The starting design is a 66-residue helical minibinder set against a bacterial site-specific integrase. Its first helix lays acidic side chains along a stretch of the target rich in arginine, while its third helix rests mostly nonpolar side chains on a neighbouring patch. All structures and binding outcomes here are computed, not measured.

Target sequence: MSADELARLGNALAQLRIDDNPTMRASGAAITLLLLTGCRCREILTLQWQDVKGSRLLLRDSKTGPRTVWLGPVAREVIDSLPRRARIPWLFWNTQYHRPIRSLQYMWEAVRERADLGKLRIHDLRHTFASHAAMNKETLPMIGRLLGHANHQSTARYAHLDDEHLLNAAQQVGNAVERLMGDPLNS

Starting binder: YDNLTIEQKEDKLYEIDPYIEELYDLEDTDPERAEELKNDGGFQALRRLHEKTLKYLKKKFLEDLQ

The two are predicted to dock like this:
């Protein structure tokens, strides 16, 4: 995704994040988090508050098994902006029906149309995250760790990386993506 | 289908989305297998239901977004 495309996407997401409808705000935050973390839709939509541990997300419902996703400050601020209610365990939920948001696909298609992104798949947001990690000169092993071994890379290959190194990498990628989007959190 | 609520249609997407995600993964890693999946009659029926449901929910989403 080009810098211009990311700027248009950032503007469209910023409009969702200030909508009067809390579910529209949650949808915008969820798509923003996808872009900042490289997660799959289902991984984000199934998040519960118990899965948020400081600068980490503990993904229990990952296609490749349980994994940890590291959060930069921008991604953490997206999460911190979400409303939290007693008895609602999910990060992303429909306030009208009091149930988890079950799909981002139709919301993505609306956002894509508004941002004039052609036929870009919601799945392609992972490629955008990985692409910006590569542009910031992250190594292929680091990109694999940030994506949770999406390319079936061995966990042993990354066993020596410490938590601070991973947090710094996630921060650098998140900051780069956020800059191109035009800072959706401060709209 | 026409009598399903918006919530029930969202549940349909939740059930179908993993199969569509599998196609996306195959398009990236094994295009030959992706083409085989696209030509499967059962998968084609699933894609049609998915697209119909997306079109409806997208229309409703855009009406609310204004």
């Amino acid at each position: 995704m080009s810098a211009d495309e990311l700027a248009r996407l950032g503007n469209a997401l910023a409009q969702l994040r200030i909508d009067d409808n809390p579910t529209m705000r949650a949808s915008g935050a969820a798509i923003t988090l996808l872009l900042l973390t490289g997660c799959r839709c289902r991984e984000i939509l199934t998040l519960q508050w118990q899965d948020v541990k400081g600068s980490r997300l503990l993904l229990r419902d990952s296609k490749t098994g349980p994994r940890t996703v590291w959060l930069g400050p921008v991604a953490r601020e997206v999460i911190d902006s979400l409303p939290r209610r007693a008895r609602i365990p999910w990060l992303f939920w429909n306030t009208q029906y009091h149930r988890p948001i079950r799909s981002l696909q139709y919301m993505w298609e609306a956002v894509r149309e508004r941002a004039d992104l052609g036929k870009l798949r919601i799945h392609d947001l992972r490629h955008t995250f990985a692409s910006h990690a590569a542009m910031n000169k992250e190594t292929l092993p680091m990109i694999g760790r940030l994506l949770g071994h999406a390319n079936h890379q061995s966990t042993a290959r990354y066993a020596h990386l410490d938590d601070e190194h991973l947090l710094n990498a996630a921060q650098q990628v998140g900051n780069a993506v956020e800059r191109l989007m035009g800072d959706p959190l401060n709209s | 289908y026409d009598n399903l609520t918006i919530e029930q249609k969202e549940d349909k997407l939740y059930e179908i989305d993993p199969y569509i995600e599998e196609l996306y993964d195959l398009e990236d890693t094994d295009p030959e297998r992706a083409e085989e999946l696209k030509n499967d009659g059962g998968f084609q029926a699933l894609r049609r239901l998915h697209e119909k449901t997306l079109k409806y929910l997208k229309k409703k989403f855009l009406e609310d977004l204004q």

Substitutions are always in the binder, and each mutant is made from, and compared with, the current lead, initially the starting design.

Binder K58, on helix 3, lies against target E109 and A110 and forms a salt bridge with E113. Would the K58L mutant be predicted to bind less well than the current lead?

Result: Yes, much weaker binding is predicted. The mutant cannot be placed reliably on the target. Leucine cannot make the salt bridge, but with no pose to inspect, the cause is uncertain and may be particular to this background.

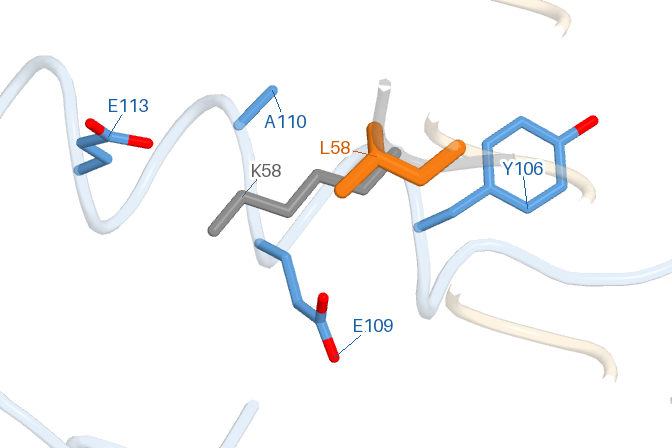
K58L beside target Y106, E109, A110 and E113, with the old side chain gray, the new one orange and target residues blue. In every panel, a dashed line is a polar contact in that particular model; the text goes by what most predictions agree on, which may be fewer bonds.

Binder I6 and K12 have no lasting target contact, and D64 grazes target M24. Are I6F, K12I and D64E together favourable or unfavourable for binding?

Result: Predicted favourable, and this mutant becomes the lead. F6 settles against target Y97 and Y106, E64 reaches M24, and I12 stays off the interface. Binder E10 also gains a hydrogen bond to the target's R102 backbone. An aromatic ring among tyrosines is a plausible gain, though no substitution is tested alone.

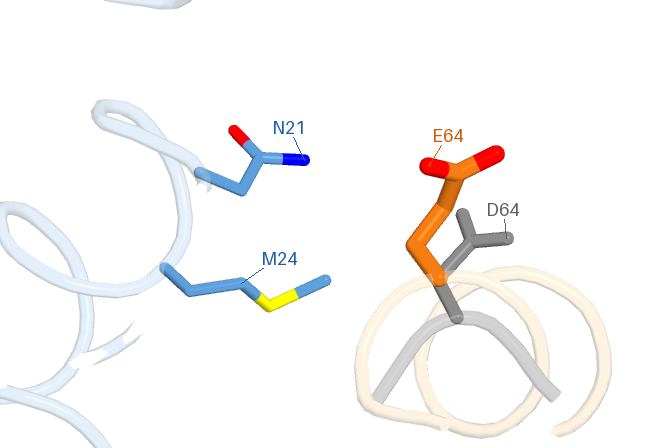
D64E near target N21 and M24.

Binder E10 pairs with target R99 and hydrogen-bonds to Y106 and the R102 backbone, while binder L57 leans on Y106. Say we engineer in E10M and L57F: gain, loss or no real change?

Result: A large predicted loss, with no dependable pose. Methionine cannot replace the carboxylate's polar bonds, and phenylalanine may crowd target Y106. Either could be responsible.

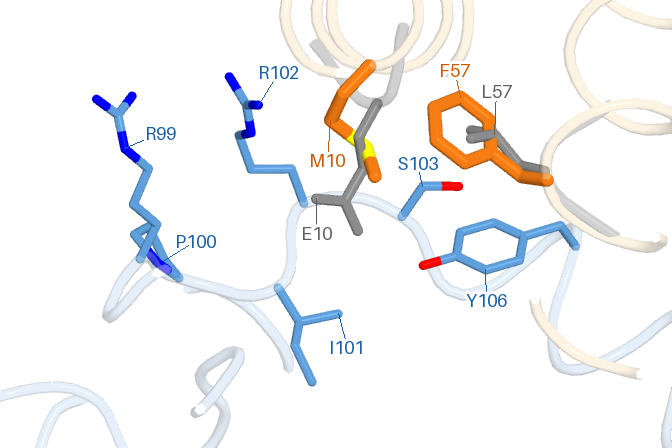
E10M and L57F with target R99, R102, S103 and Y106.

Binder L65, near the chain's end, sits against target L16 and R114. Would L65R be expected to weaken binding?

Result: Yes, far weaker binding is expected. R65 finds a salt bridge with target D19 and touches M24, but brings its positive charge close to R114. On the other helix, binder E10 loses its bonds to target R99 and the R102 backbone. Charge repulsion and lost nonpolar packing probably outweigh the new ion pair.

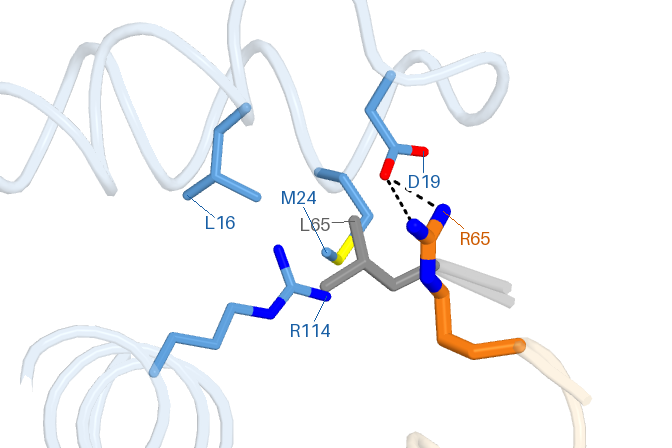
L65R among target L16, D19, M24 and R114.

Binder L13 touches target S103 and Y106, and binder L57 also meets Y106. Binder D25 pairs with target R40 and K63 and hydrogen-bonds to H123. Is the combination L13M, D25Q and L57I favourable or unfavourable?

Result: Strongly unfavourable in the prediction, which yields no trustworthy complex. Removing an acid from between two basic residues is a likely cost, although the reshaped side chains beside target Y106 may contribute.

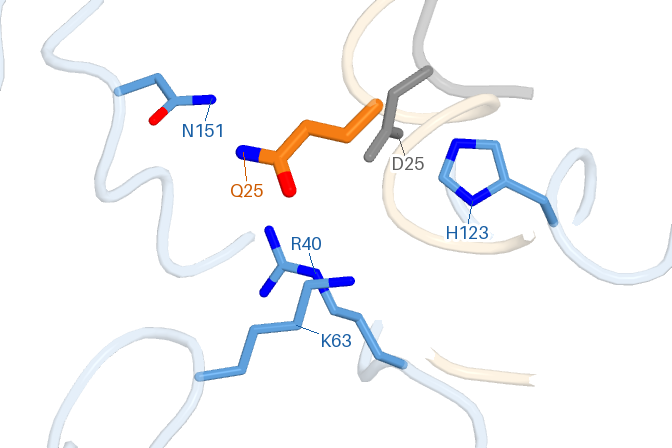
D25Q with target R40, K63, H123 and N151.

Binder L62 rests on target A110, and binder E64 on target M24. Suppose we introduce L62E and E64D: does predicted binding rise, fall or hold?

Result: No real change is predicted, so the lead stays. Both contacts survive, although E62 now lies near the like charge of target E113. These positions seem to tolerate the changes, unless the two effects cancel.

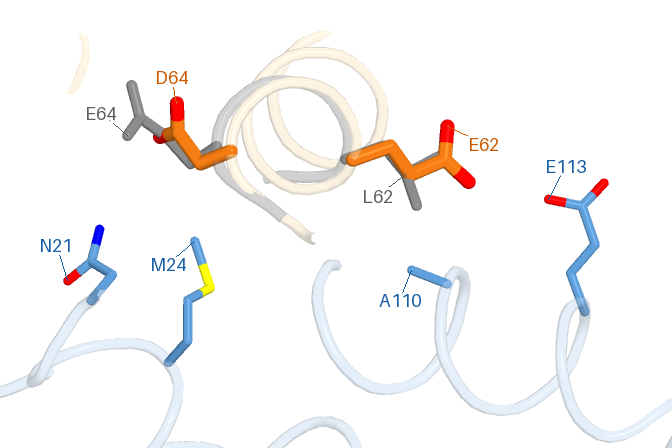
E64D and L62E near target N21, M24, A110 and E113.

Binder L54 presses on target Q105, Y106 and E109. Would poorer binding be expected from the L54A mutant?

Result: No, better binding is predicted, and L54A is carried forward. Alanine only brushes those residues. Binder E21 now lies against target R40 and binder E64 hydrogen-bonds to target Q96, while F61 and L65 leave target L16 and E64 leaves M24. The smaller side chain probably lets helix 3 settle differently.

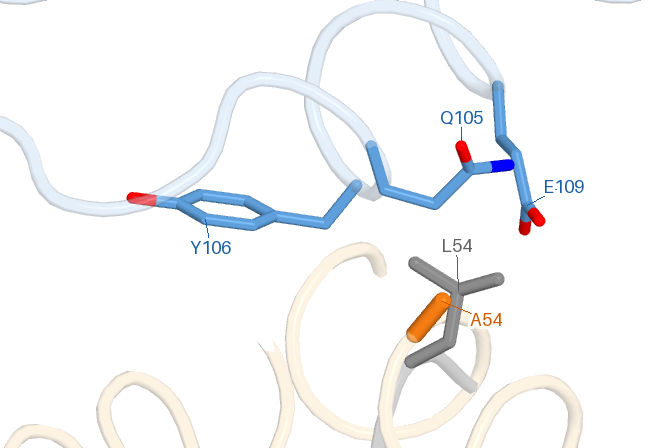
L54A facing target Q105, Y106 and E109.

Binder F6 lies against target Y97 and Y106. Binder E10 bonds to target R99, Y106 and the backbone of R102 and S103, and binder E64 hydrogen-bonds to target Q96 and Y97. Do F6H, E10Y and E64N together help or hinder predicted binding?

Result: They are predicted to hinder it greatly, leaving no credible pose. This is another large loss that involves replacing E10, which suggests that its compact, charged hydrogen-bond acceptor matters. The other substitutions cannot be excluded.

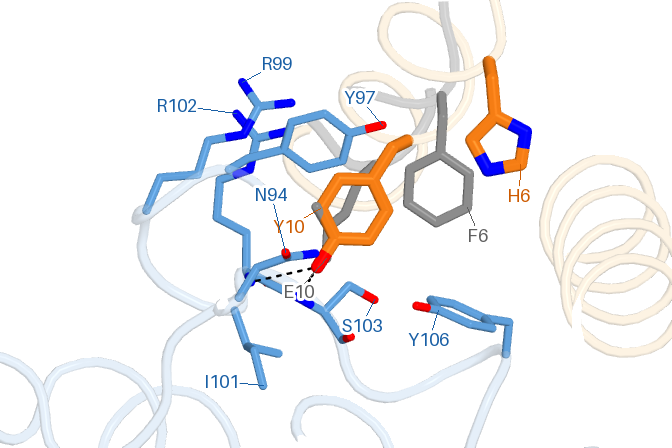
E10Y and F6H with target Y97, R99, R102, S103 and Y106.

Binder E21 forms a salt bridge with target R40, binder Y24 covers target R121 and H123, and binder F61 nestles among target T23, M24, Y106 and M107. Say we build in E21N, Y24Q and F61K: gain, loss or no real change?

Result: A heavy loss is computed, and no binding mode emerges with confidence. The mutant gives up an acid and two aromatic rings at once. Lysine seems especially ill suited to the largely nonpolar site around F61, but its share is unknown.

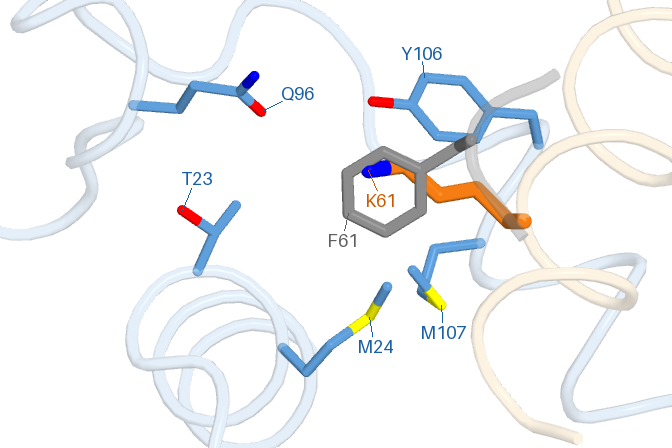
F61K among target T23, M24, Q96, Y106 and M107.

Binder D17, midway along helix 1, hydrogen-bonds to target S103. Should the D17R mutant be expected to bind less well than the current lead?

Result: Yes, weaker binding is expected. R17 bonds to target Q105 instead. Binder E7 and E10 lose polar links to target R99, and binder D25 loses its bond to target H123. A long cation facing this basic surface probably unsettles the helix.

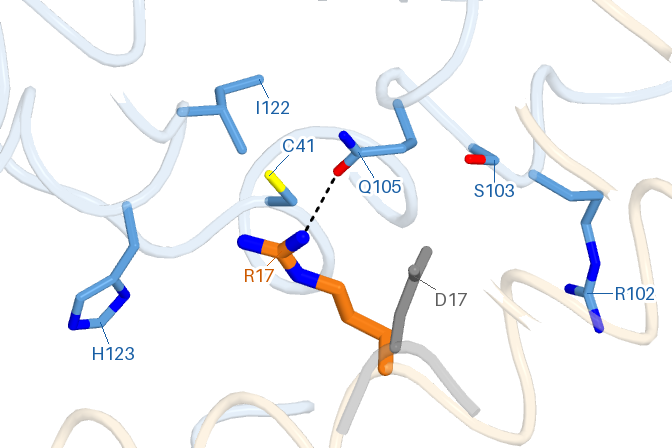
D17R near target R102, S103, Q105 and H123.

Binder R33, on helix 2, makes no persistent target contact, while binder L57 meets target Y106. Are R33K and L57A favourable or unfavourable?

Result: Favourable in the model, and both join the lead. K33 stays clear of the target, A57 still touches Y106, and binder F61 adds contact with target Y97. Hydrogen bonds from binder D25 to target H123 and from E64 to Q96 drop out. A small residue may allow a closer fit around Y106, consistent with the poor showing of mutants containing L57F or L57I, though position 57 never changes alone.

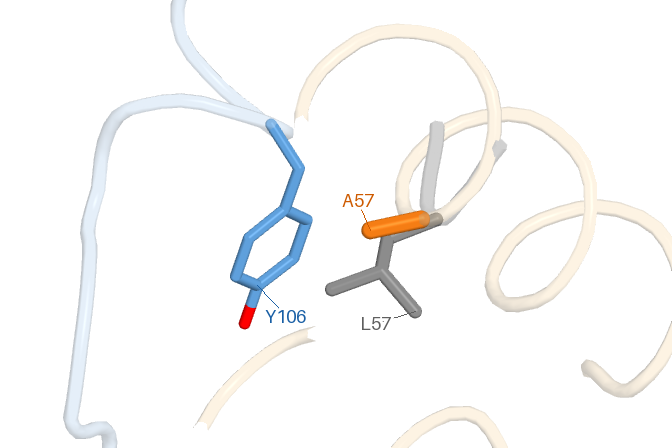
L57A against target Y106.

Binder E21 and E27 pair with target R40 and R121 respectively, and binder D28 hydrogen-bonds to target H123 and H127. If we make E21W, E27D and D28N, does modelled binding improve, decline or hold?

Result: It is predicted to decline sharply, with no reliable docking. Two acids vanish and another is shortened, which probably spoils the charge match at this end of helix 1. Tryptophan's bulk may add to the cost.

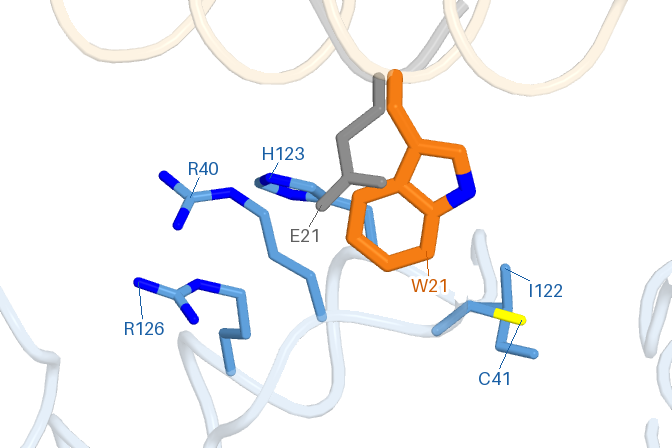
E21W with target R40, C41, H123 and R126.

Binder F61 now contacts target T23, M24, Y97, Y106 and M107, and binder L65 lies on target N21 and M24. Would weaker binding be predicted with F61S and L65I?

Result: Yes, far weaker binding is predicted. S61 keeps only target Y106, and I65 just skims N21 and Q96. Serine probably leaves the ring's site unfilled, which fits the loss seen with the mutant containing F61K, although L65I also gives up packing.

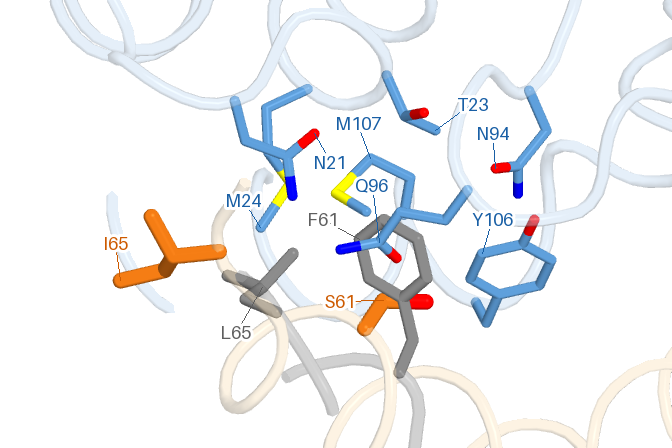
F61S and L65I among target N21, T23, M24, Q96, Y106 and M107.

Binder E22 is in faint contact with target K63, binder A54 touches target Q105, and binder E64 hydrogen-bonds to target Q96 and Y97. Is the set E22D, A54L and E64D favourable or unfavourable?

Result: Predicted unfavourable. D22 gains a salt bridge with target K63, L54 reaches Y106 as well as Q105, and D64 bonds to Q96 but not Y97. Binder E10 loses its bond to the target's S103 backbone. Since L54A helps by itself, restoring leucine is the likeliest cause, despite the added contacts.

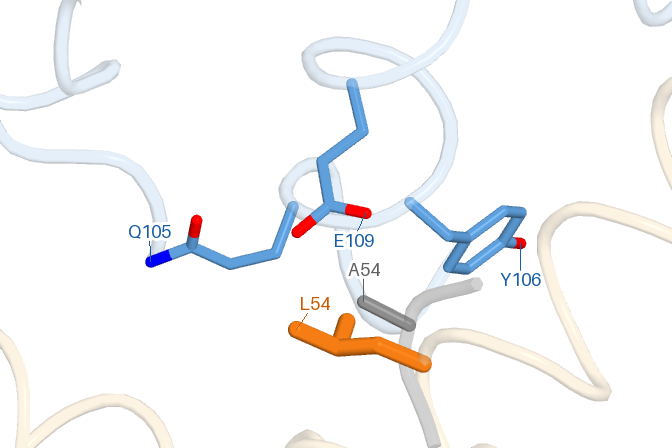
A54L facing target Q105, Y106 and E109.

In the current lead, binder K58 lies along target Y106, E109 and A110 and pairs with E113. Say we engineer K58L into this background: gain, loss or no real change?

Result: No real change is predicted, and the lead stands. L58 keeps the packing without the salt bridge. The same substitution is very costly in the starting design, so the intervening changes, perhaps the nearby alanines, appear to make that ion pair dispensable.

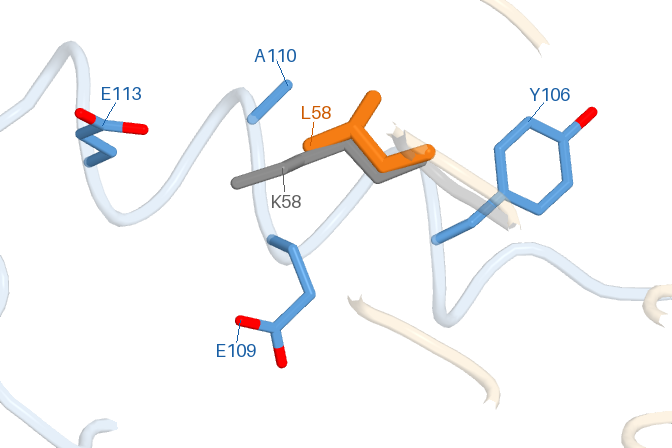
K58L with target Y106, E109, A110 and E113.

Binder K9 and E15 have no regular contact with the target, and K58 retains its packing and its bridge to target E113. Would K9Y, E15I and K58L together be expected to reduce binding?

Result: No, better binding is expected, and this mutant takes the lead. L58 rests on target Y106 and A110, and binder F61 gains packing and a backbone hydrogen bond with target Q96. K58L alone looks neutral, so the gain seems to need K9Y, E15I or both. Neither new residue steadily touches the target, and the contacts do not explain their effect.

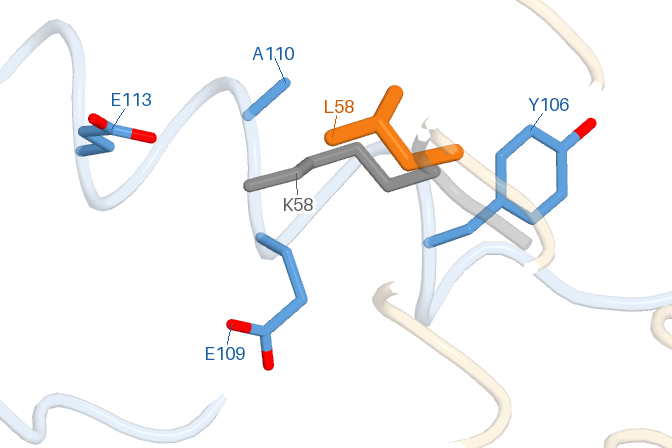
K58L beside target Y106, E109, A110 and E113.

Binder E7 lies against target Y97 and R99, with a backbone hydrogen bond to R99, and binder D25 pairs with target R40 and K63. Are E7V and D25N favourable or unfavourable?

Result: Computed to be unfavourable. V7 keeps the packing but not the hydrogen bond, N25 only grazes target R40, K63 and H123, and binder F61 loses target Q96. Removing two acids from opposite a basic surface is the probable cause, in keeping with the mutant containing D25Q.

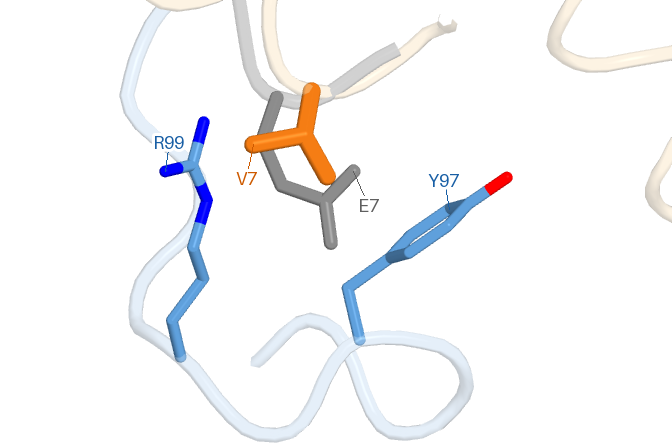
E7V next to target Y97 and R99.

The best design overall carries I6F, K9Y, K12I, E15I, R33K, L54A, L57A, K58L and D64E. It is predicted to bind far better than the starting design, with a confidently modelled interface.

Final binder: YDNLTFEQYEDILYIIDPYIEELYDLEDTDPEKAEELKNDGGFQALRRLHEKTAKYALKKFLEELQ

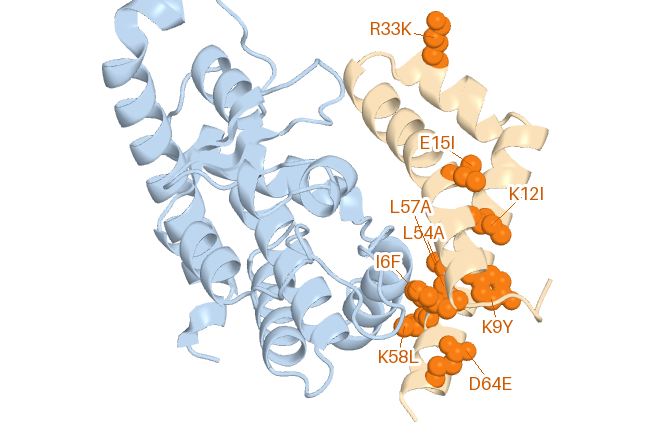
The whole final complex, with the target pale blue, the binder pale orange and side chains that differ from the start as orange spheres.

Against this target, the predictions favour an acidic face on helix 1. Binder E10 and D11 meet target R99 and R102, D17 bonds to S103, E21, E22 and D25 meet R40 or K63, and E27 meets R121. Aromatic binder residues F6, Y14 and Y24 supply packing along the same helix. Much of this evidence comes from combined substitutions, so the pattern is firmer than any single assignment.

On helix 3, the predictions favour small residues at binder positions 54 and 57, near target Q105 and Y106, a phenylalanine at 61 among target M24, Y97, Y106 and M107, and a leucine at 65. Position 58 accepts lysine or leucine in the later background. The predictions argue against neutralising the interface acids of helix 1, placing arginine at 17 or 65, adding bulk at 54 or 57, and trading the ring at 61 for a small or charged side chain.